The site on this acyl-CoA thioesterase-like N-terminal HotDog domain-containing protein, from Alphaproteobacteria, poses a mixed chemical problem. Its helices present nonpolar side chains beside charged glutamates, and the neighbouring strands offer polar backbone groups. A binder has to cover the greasy surface while making up for the water it strips from the polar parts.

Target sequence: MSDDLLPTRGEQVQAFLGRTPFAQEIGMRCEVMGDEMTAIMPFQQKLIGNFTIQALHGGAIAAFLELTAMAQVYLVTEHLERPPRPINITIDYLRQGHAKDTFARATITKMGRRMCSVRAEAWQDERSKPVTSLLAHFKVSGD

Starting nanobody sequence: QVQLQESGGGLVQAGGSLRLSCAASGNISSIYFMGWYRQAPGKEREFVAAIVPGGYPFYADSVKGRFTISRDNAKNTVYLQMNSLKPEDTAVYYCASSFEVYWGQGTQVTVSS

Here is the predicted structure of the unmutated complex.
């Protein structure tokens, strides 16, 4: 009964993104469904990195993807009071991003006591043809 | 285990320029996003500029065209060149990495009219 007055973990993740100025700068939002989430970076002209072909800057997509992975780990690590600290991050640029909305999802590949391994992908038209992928490890043992 | 050290703040007349530096040390493999934020007395901390891998800059609208962010990956250092400074730019400027997980101590910028 009193638990109905406490924010859910999904609400805590939304609050984290809402108070993260960079997430606001790129227009990032997410839909949280239990332990899963889909992140969205709506198209904005300021995200274009190659004006000749109107391609999104790969670094903008990469930053969006890292924040997606961090939020996904935070979503499933309820004992952490703050978002998890990254240990390392590897990003692969697979395809050019076009001037349209970009979506991302992250998948926990291994959950340990101290470390969480995550894979994430960003796509625009087809989930099977990601534009950028990420492999990351986050500290989850607490502060 | 990331340390961020700002430098370059100070007092300057309106219309003047300053260059801030932020050197990162420690676990460099966890750092790819670096940025600048500022907080004036009695106001919320706000985003100023950020740079991501590949050198792509993001700017808050209030500083676009006046401030330039750049990064020297060999030195793990990010710079903020601030031109055409206004009294409204007066604040403590903070360097941050990993989307505001790691913070520096801050450097004061004061722009007098």
């Amino acid at each position: 009964m009193s638990d109905d007055l406490l924010p859910t973990r999904g609400e805590q993740v939304q609050a984290f993104l809402g108070r993260t100025p960079f997430a606001q700068e790129i227009g990032m939002r997410c839909e949280v469904m239990g332990d899963e989430m889909t992140a969205i970076m709506p198209f904005q002209q300021k995200l274009i990195g190659n004006f000749t072909i109107q391609a999104l800057h790969g670094g903008a997509i990469a930053a969006f993807l890292e924040l997606t992975a961090m939020a996904q780990v935070y979503l499933v690590t309820e004992h952490l009071e703050r978002p998890p600290r990254p240990i390392n991050i590897t990003i692969d640029y697979l395809r050019q991003g076009h001037a349209k909305d970009t979506f991302a999802r992250a998948t926990i590949t291994k959950m340990g006591r101290r470390m969480c391994s995550v894979r994430a992908e960003a796509w625009q038209d087809e989930r099977s043809k990601p534009v950028t992928s990420l492999l990351a490890h986050f500290k989850v043992s607490g502060d | 285990q990331v340390q961020l050290q700002e430098s370059g703040g100070g007092l300057v007349q309106a219309g003047g320029s300053l260059r801030l530096s932020c050197a990162a040390s420690g676990n460099i493999s966890s750092i790819y996003f670096m940025g600048w934020y500022r907080q004036a007395p009695g106001k919320e901390r706000e985003f100023v500029a950020a740079i991501v891998p590949g050198g792509y800059p993001f700017y808050a609208d209030s500083v676009k065209g006046r401030f330039t962010i750049s990064r020297d990956n060999a030195k793990n250092t990010v710079y903020l060149q601030m031109n055409s400074l206004k009294p409204e730019d007066t604040a403590v400027y903070y360097c941050a990495s990993s989307f505001e997980v790691y913070w520096g101590q801050g450097t004061q910028v004061t722009v007098s009219s």

Residues are numbered sequentially along each chain, not by an antibody scheme. All structures and outcomes here come from computation, not experiment. Each design is built on and compared with the best one so far, called the reference, which is at first the starting nanobody.

## Design 1: F33Y+Y56S

With F33Y+Y56S, the binder is predicted to hold the target more tightly. In CDR1, Tyr33 keeps the old contact with target Phe22 and also reaches Ala63. In CDR2, Ser56 gives up the tyrosine's packing against target His57. New backbone hydrogen bonds link binder Ser30, Pro53 and Pro57 to target Ile87, Tyr93 and His57, respectively. The loops may be seating better, though neither mutation can be credited alone. This becomes the reference.

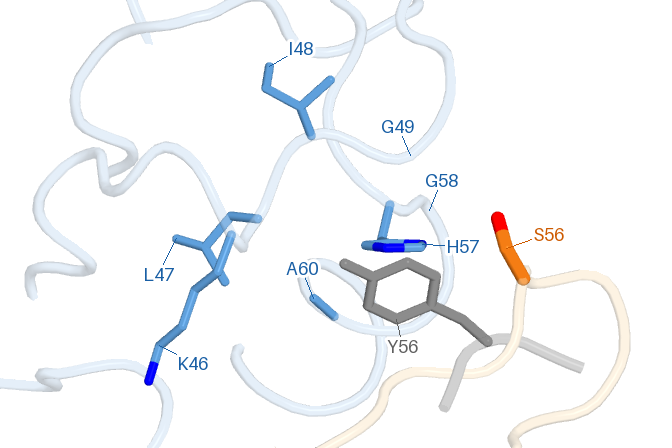
Y56S near target His57, Gly58 and Ala60, with the old side chain gray, the new one orange and target residues blue. These views use one predicted model apiece and draw its polar contacts as dashes; the description keeps to bonds found in a majority of the models.

## Design 2: Y32T

Y32T helps modelled binding. The CDR1 tyrosine lies against target Ile89 and Ile91; threonine keeps the Ile89 contact and adds a hydrogen bond to target Glu66. Its methyl and hydroxyl seem to suit a spot where nonpolar surface meets a carboxylate. Thr32 is carried into the reference.

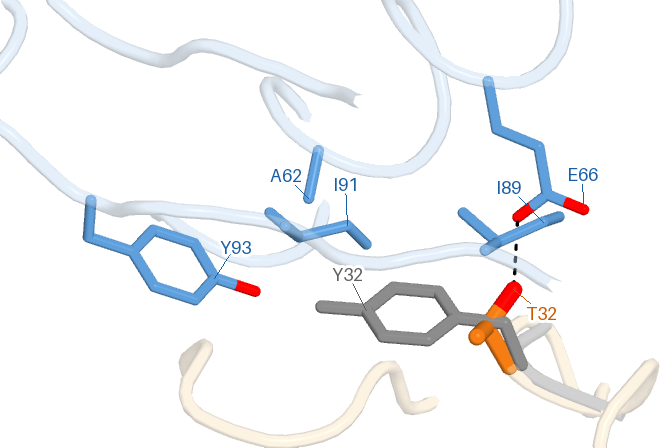
Y32T beside target Glu66, Ile89 and Ile91.

## Design 3: S56A

In predicted binding, S56A is a step backward. Removing the binder's hydroxyl removes its hydrogen bond to target His57, which alanine only grazes. A methyl group is probably too small to make up the loss through packing. The reference stands.

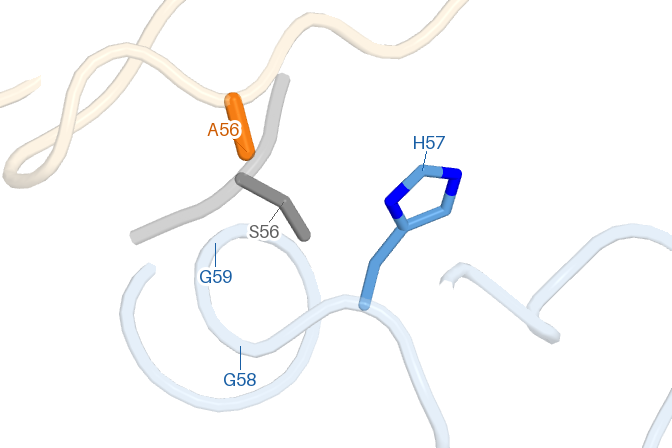
S56A beside target His57, Gly58 and Gly59.

## Design 4: Y33S+F58S

Once Y33S+F58S is introduced, the binder is expected to bind more loosely. In the reference, binder Tyr33 rests on target Phe22 and Ala63, while Phe58 of CDR2 nestles among target Phe22, Glu25, Ile26, Leu47, His57 and Ala60. Without these rings the nanobody docks differently, its Ser33 hydrogen-bonding to target Glu66 and its Ser58 to the backbone of target Gly58 and Gly59. Those bonds apparently do not repay the lost nonpolar burial, and the pair is dropped.

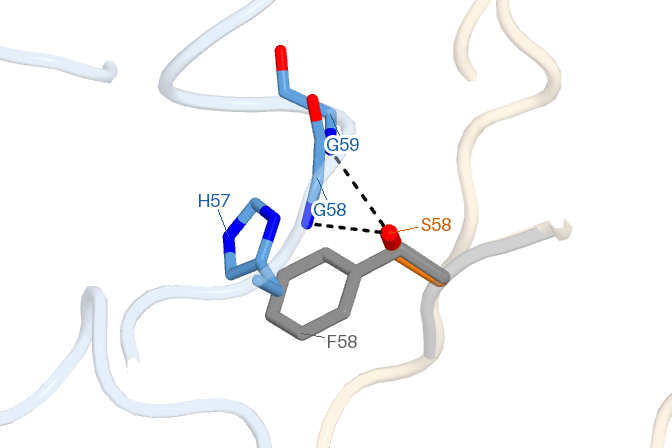
F58S near target His57, Gly58 and Gly59, with the old binder superposed on the new pose.

## Design 5: S29V+F58S

S29V+F58S badly hurts computed binding. Valine lacks the hydroxyl through which Ser29 of CDR1 bonds to the backbone of target Ile87, and the binder's Phe58 ring is gone again. No reliable bound arrangement emerges, so the new contacts cannot be described. Neither mutation is kept.

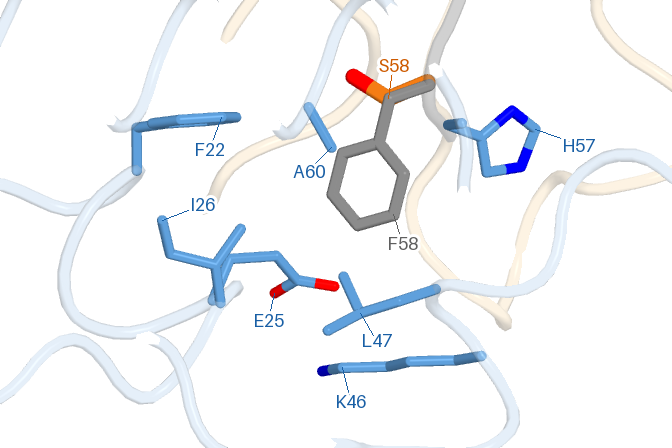
F58S among target Phe22, Ile26 and Leu47, with the variant superposed on the earlier design's pose.

## Design 6: V52I

For predicted affinity, V52I is a loss against the reference. The longer CDR2 side chain trades contact with target Ala63 for Gly59, and binder Ser56 settles against target His57. These small changes do not clearly explain the result. The reference keeps its valine.

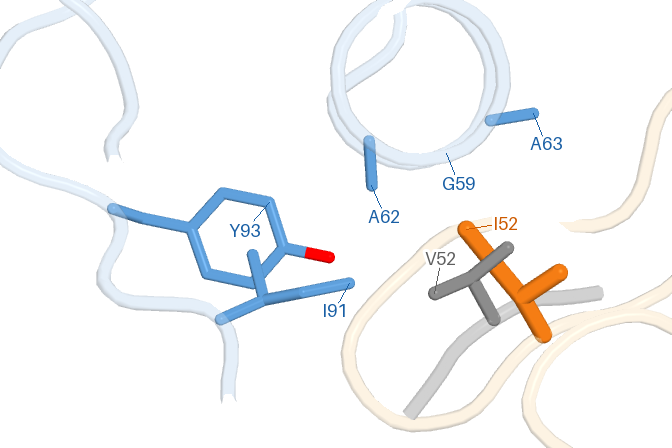
V52I near target Gly59, Ala62 and Ala63.

## Design 7: G55Y+F58W

With G55Y+F58W, the modelled grip is far looser. Binder Gly55 makes a backbone hydrogen bond to target Tyr93, whereas Tyr55 leans on target Gly58 and Tyr93. Binder Trp58 retains only target His57 and Ala60 from the phenylalanine's surroundings. The nanobody shifts and, despite some new CDR3 contacts, its Phe99 leaves target Phe22 and its Pro53 loses the bond to target Tyr93. The added bulk may be levering CDR2 out of place. The design is set aside.

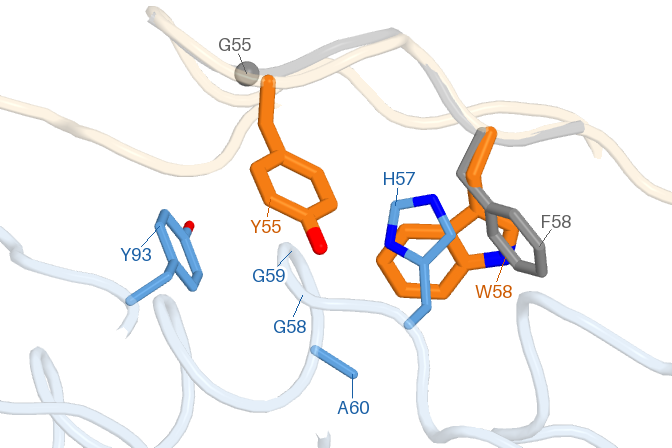
G55Y+F58W near target His57, Ala60 and Tyr93, with the old binder superposed on the new pose.

## Design 8: S29R+S30K

S29R+S30K sharply weakens predicted binding. Binder Arg29 finds no stable partner in place of the serine's bond to the target Ile87 backbone. Binder Ser30 fits against target Pro86 and Ile87, but lysine merely brushes Ile87 and Asn88. Long, charged side chains seem poorly suited to this close approach to the strand, so both serines stay.

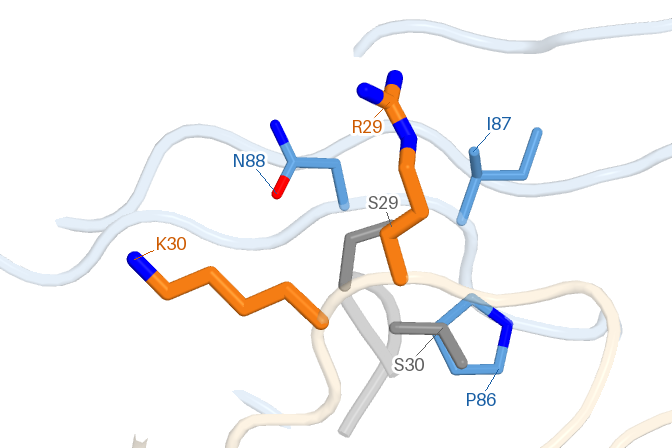
S29R+S30K alongside target Pro86, Ile87 and Asn88.

## Design 9: P53I

In computed binding, P53I is a large step backward. The backbone hydrogen bond from this CDR2 position to target Tyr93 disappears, and isoleucine hardly reaches target Ile91 or Tyr93. Farther off, binder Phe58 loses target Ile26 and binder Val101 loses target Met70. Proline's rigidity may hold the loop in a shape that the wider interface relies on, and it remains in the reference.

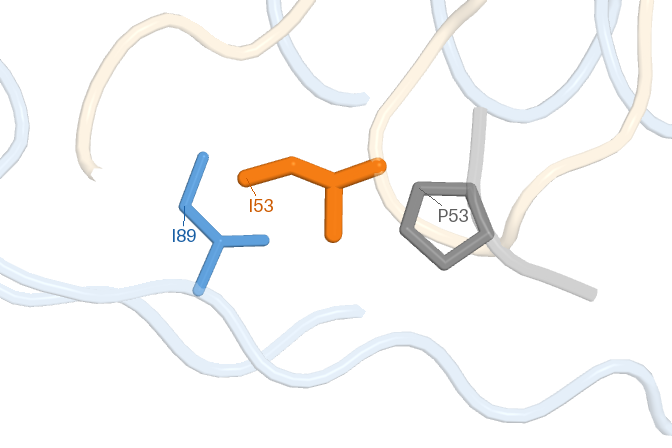
P53I shown with target Ile89.

## Design 10: T32M

Given T32M, the binder is expected to hold less tightly. Methionine lies against target Ile89 and Ile91, much as the original tyrosine does, but gives up the hydrogen bond to target Glu66. Both larger residues trail threonine, suggesting that this bond is worth more than extra nonpolar contact. Threonine stays.

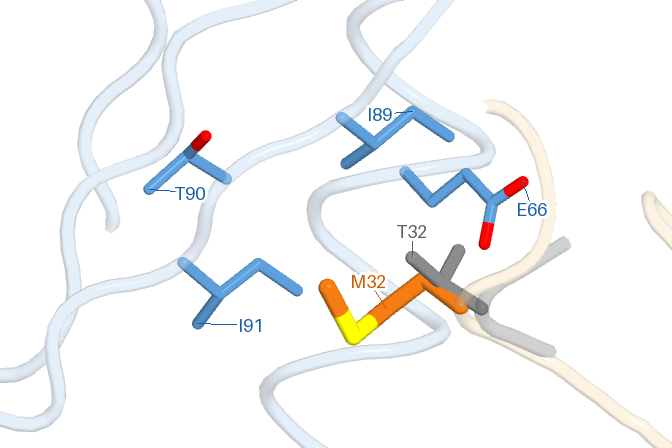
T32M beside target Glu66, Ile89 and Ile91.

## Design 11: G54Y+S56N

G54Y+S56N does considerable harm to modelled binding. Binder Tyr54 only skims target Tyr93, as glycine does, so the ring buys little. Binder Asn56 fails to reproduce the serine's hydrogen bond to target His57, and the backbone bond from binder Pro57 to that histidine goes too. A poorer hold on the histidine may contribute, though the mutations cannot be separated. Both are discarded.

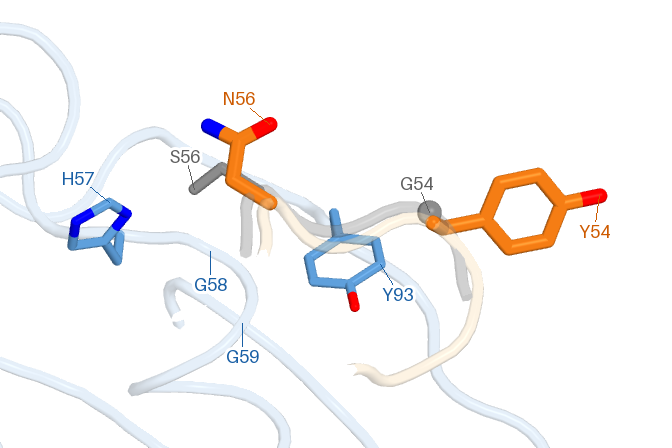
G54Y+S56N near target His57, Gly59 and Tyr93.

## Design 12: S56R+E100D

S56R+E100D falls behind the reference in predicted binding. Binder Arg56 lies along target His57 and makes a backbone hydrogen bond to it, but the bonds from binder Ser56 and Pro57 are lost. In CDR3, Glu100 rests against target Phe16, which the shorter aspartate scarcely reaches. Either change could be responsible, and neither is retained.

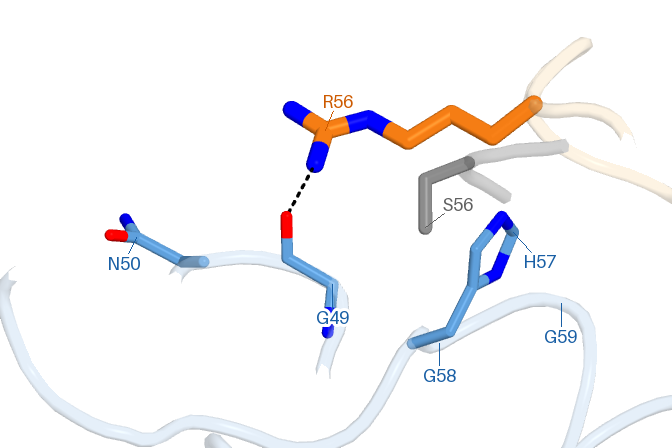
S56R near target Gly49, Asn50 and His57.

## Design 13: Y33D+G55F

With Y33D+G55F, the computed binding is looser. Binder Asp33 gives up the ring's contacts with target Phe22 and Ala63 and puts a negative charge near target Glu66, a likely repulsion. Binder Phe55 covers target Gly58, Gly59 and Tyr93, but the backbone bonds from binder positions 53 and 55 to that tyrosine vanish. The reference is unchanged.

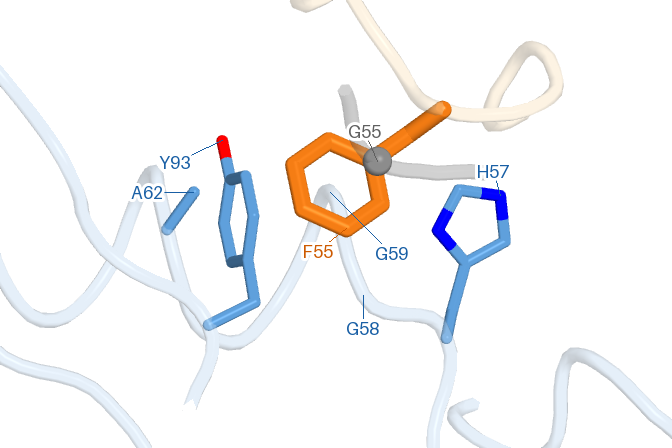
G55F beside target Gly58, Gly59 and Tyr93.

## Design 14: S29R+F58W

S29R+F58W severely hurts predicted binding. It removes the binder serine that bonds to target Ile87 and enlarges the ring facing target Phe22. The nanobody cannot be placed with confidence, so there are no new contacts to interpret. Each mutation has already appeared in another poor pair, and neither is adopted.

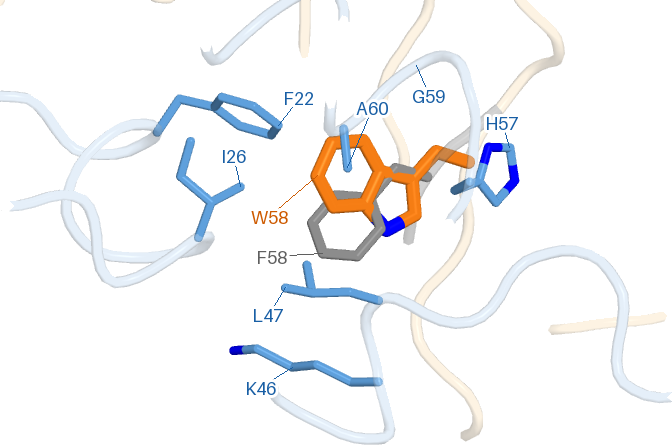
F58W among target Phe22, Ile26, Leu47 and His57.

## Design 15: G54Y+F58V

For modelled affinity, G54Y+F58V is a setback. Binder Tyr54 again makes only glancing contact with target Tyr93. Binder Val58 keeps target Phe22 and Ala60 but no longer reaches Glu25, Ile26, Leu47 or His57. Valine is nonpolar but probably too small for this space. The reference holds.

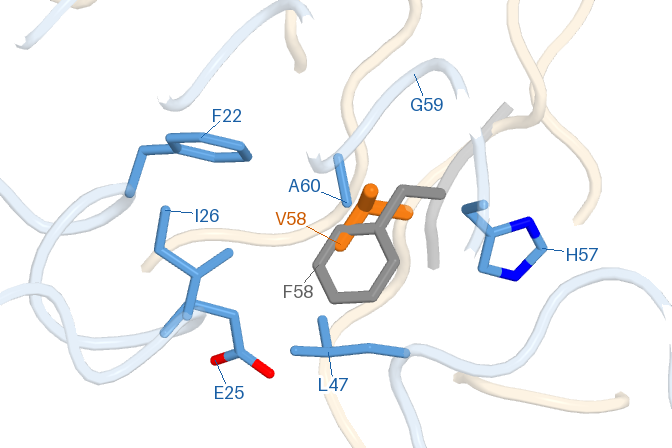
F58V among target Phe22, Ile26, Leu47 and Ala60.

## Design 16: V52I+S56F

Once V52I+S56F is in place, the binder is predicted to bind more tightly. Binder Ile52 exchanges target Ala63 for Phe22, Gly59 and Ala60, while binder Phe56 replaces the hydrogen bond to target His57 with packing. Binder Ala50, Pro53 and Phe58 gain contact with target Phe22, Gly59 and Lys46, respectively. In return, the backbone bonds from binder Pro53 and Pro57 are lost, and Phe58 leaves the histidine.

Since V52I alone is unfavorable, the gain seems to need Phe56, either by itself or through a joint repacking of CDR2. This becomes the reference.

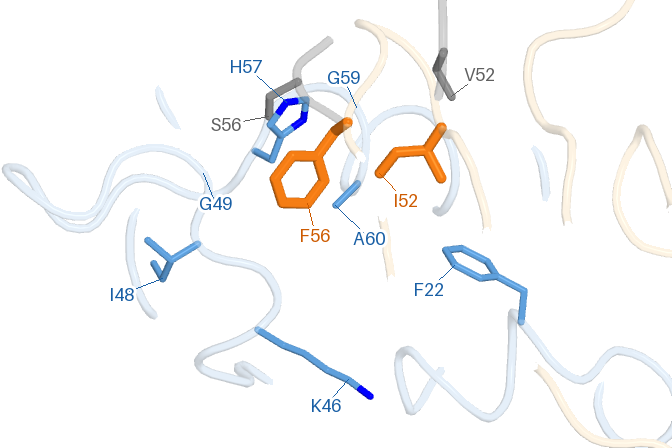
V52I+S56F near target Phe22, His57, Gly59 and Ala60.

## Design 17: T32D+F58L

T32D+F58L greatly weakens computed binding. Binder Asp32 keeps neither the bond to target Glu66 nor the contact with Ile89, plausibly because the carboxylates repel. Binder Leu58 retains only target Phe22, and binder Ser30 comes away from target Pro86 and Ile87. The pair is rejected.

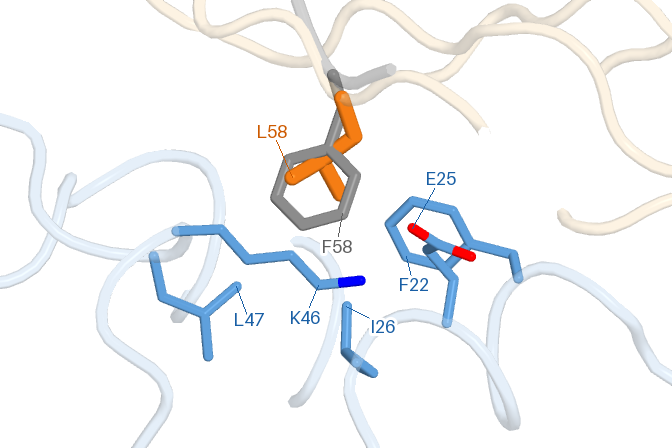
F58L among target Phe22, Glu25, Ile26, Lys46 and Leu47.

## What this target asks of a binder

The best overall is design 16, which carries Y32T+F33Y+V52I+Y56F relative to the start. It is predicted to bind far better than the starting nanobody, with a confidently modelled interface.

Final sequence: QVQLQESGGGLVQAGGSLRLSCAASGNISSITYMGWYRQAPGKEREFVAAIIPGGFPFYADSVKGRFTISRDNAKNTVYLQMNSLKPEDTAVYYCASSFEVYWGQGTQVTVSS

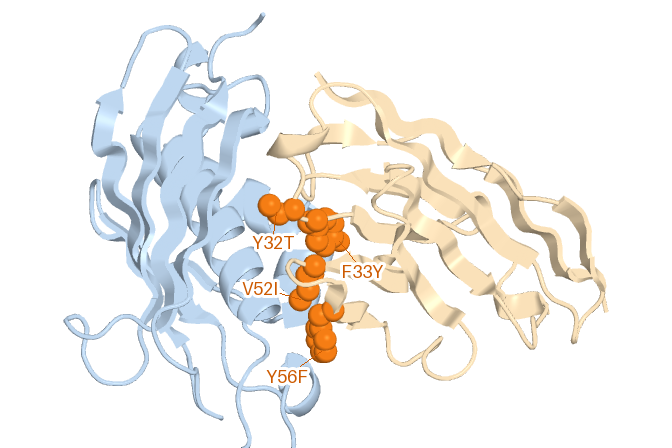
The final complex, with the target pale blue, the binder pale orange and side chains that differ from the start as orange spheres.

The predictions favor a nonpolar, largely aromatic cluster around target Phe22, built from binder Tyr33, Phe47, Ala50, Ile52, Phe58 and Phe99. Phenylalanine looks the best fit at binder position 58, although every replacement there comes with a second mutation. The binder's CDR3 extends the interface, with Glu100 forming a salt bridge to target Arg19 and a hydrogen bond to target Tyr74.

In CDR1, the models favor small polar residues: serines at 29 and 30 along the target strand, and threonine at 32 to bond with target Glu66. In CDR2, they favor Pro53, glycines at 54 and 55, and a residue at 56 that engages target His57, either serine or, better, phenylalanine together with Ile52. They argue against acidic residues near target Glu66, long basic ones against the strand, added bulk in the CDR2 turn, and trading the central aromatic rings for small polar groups.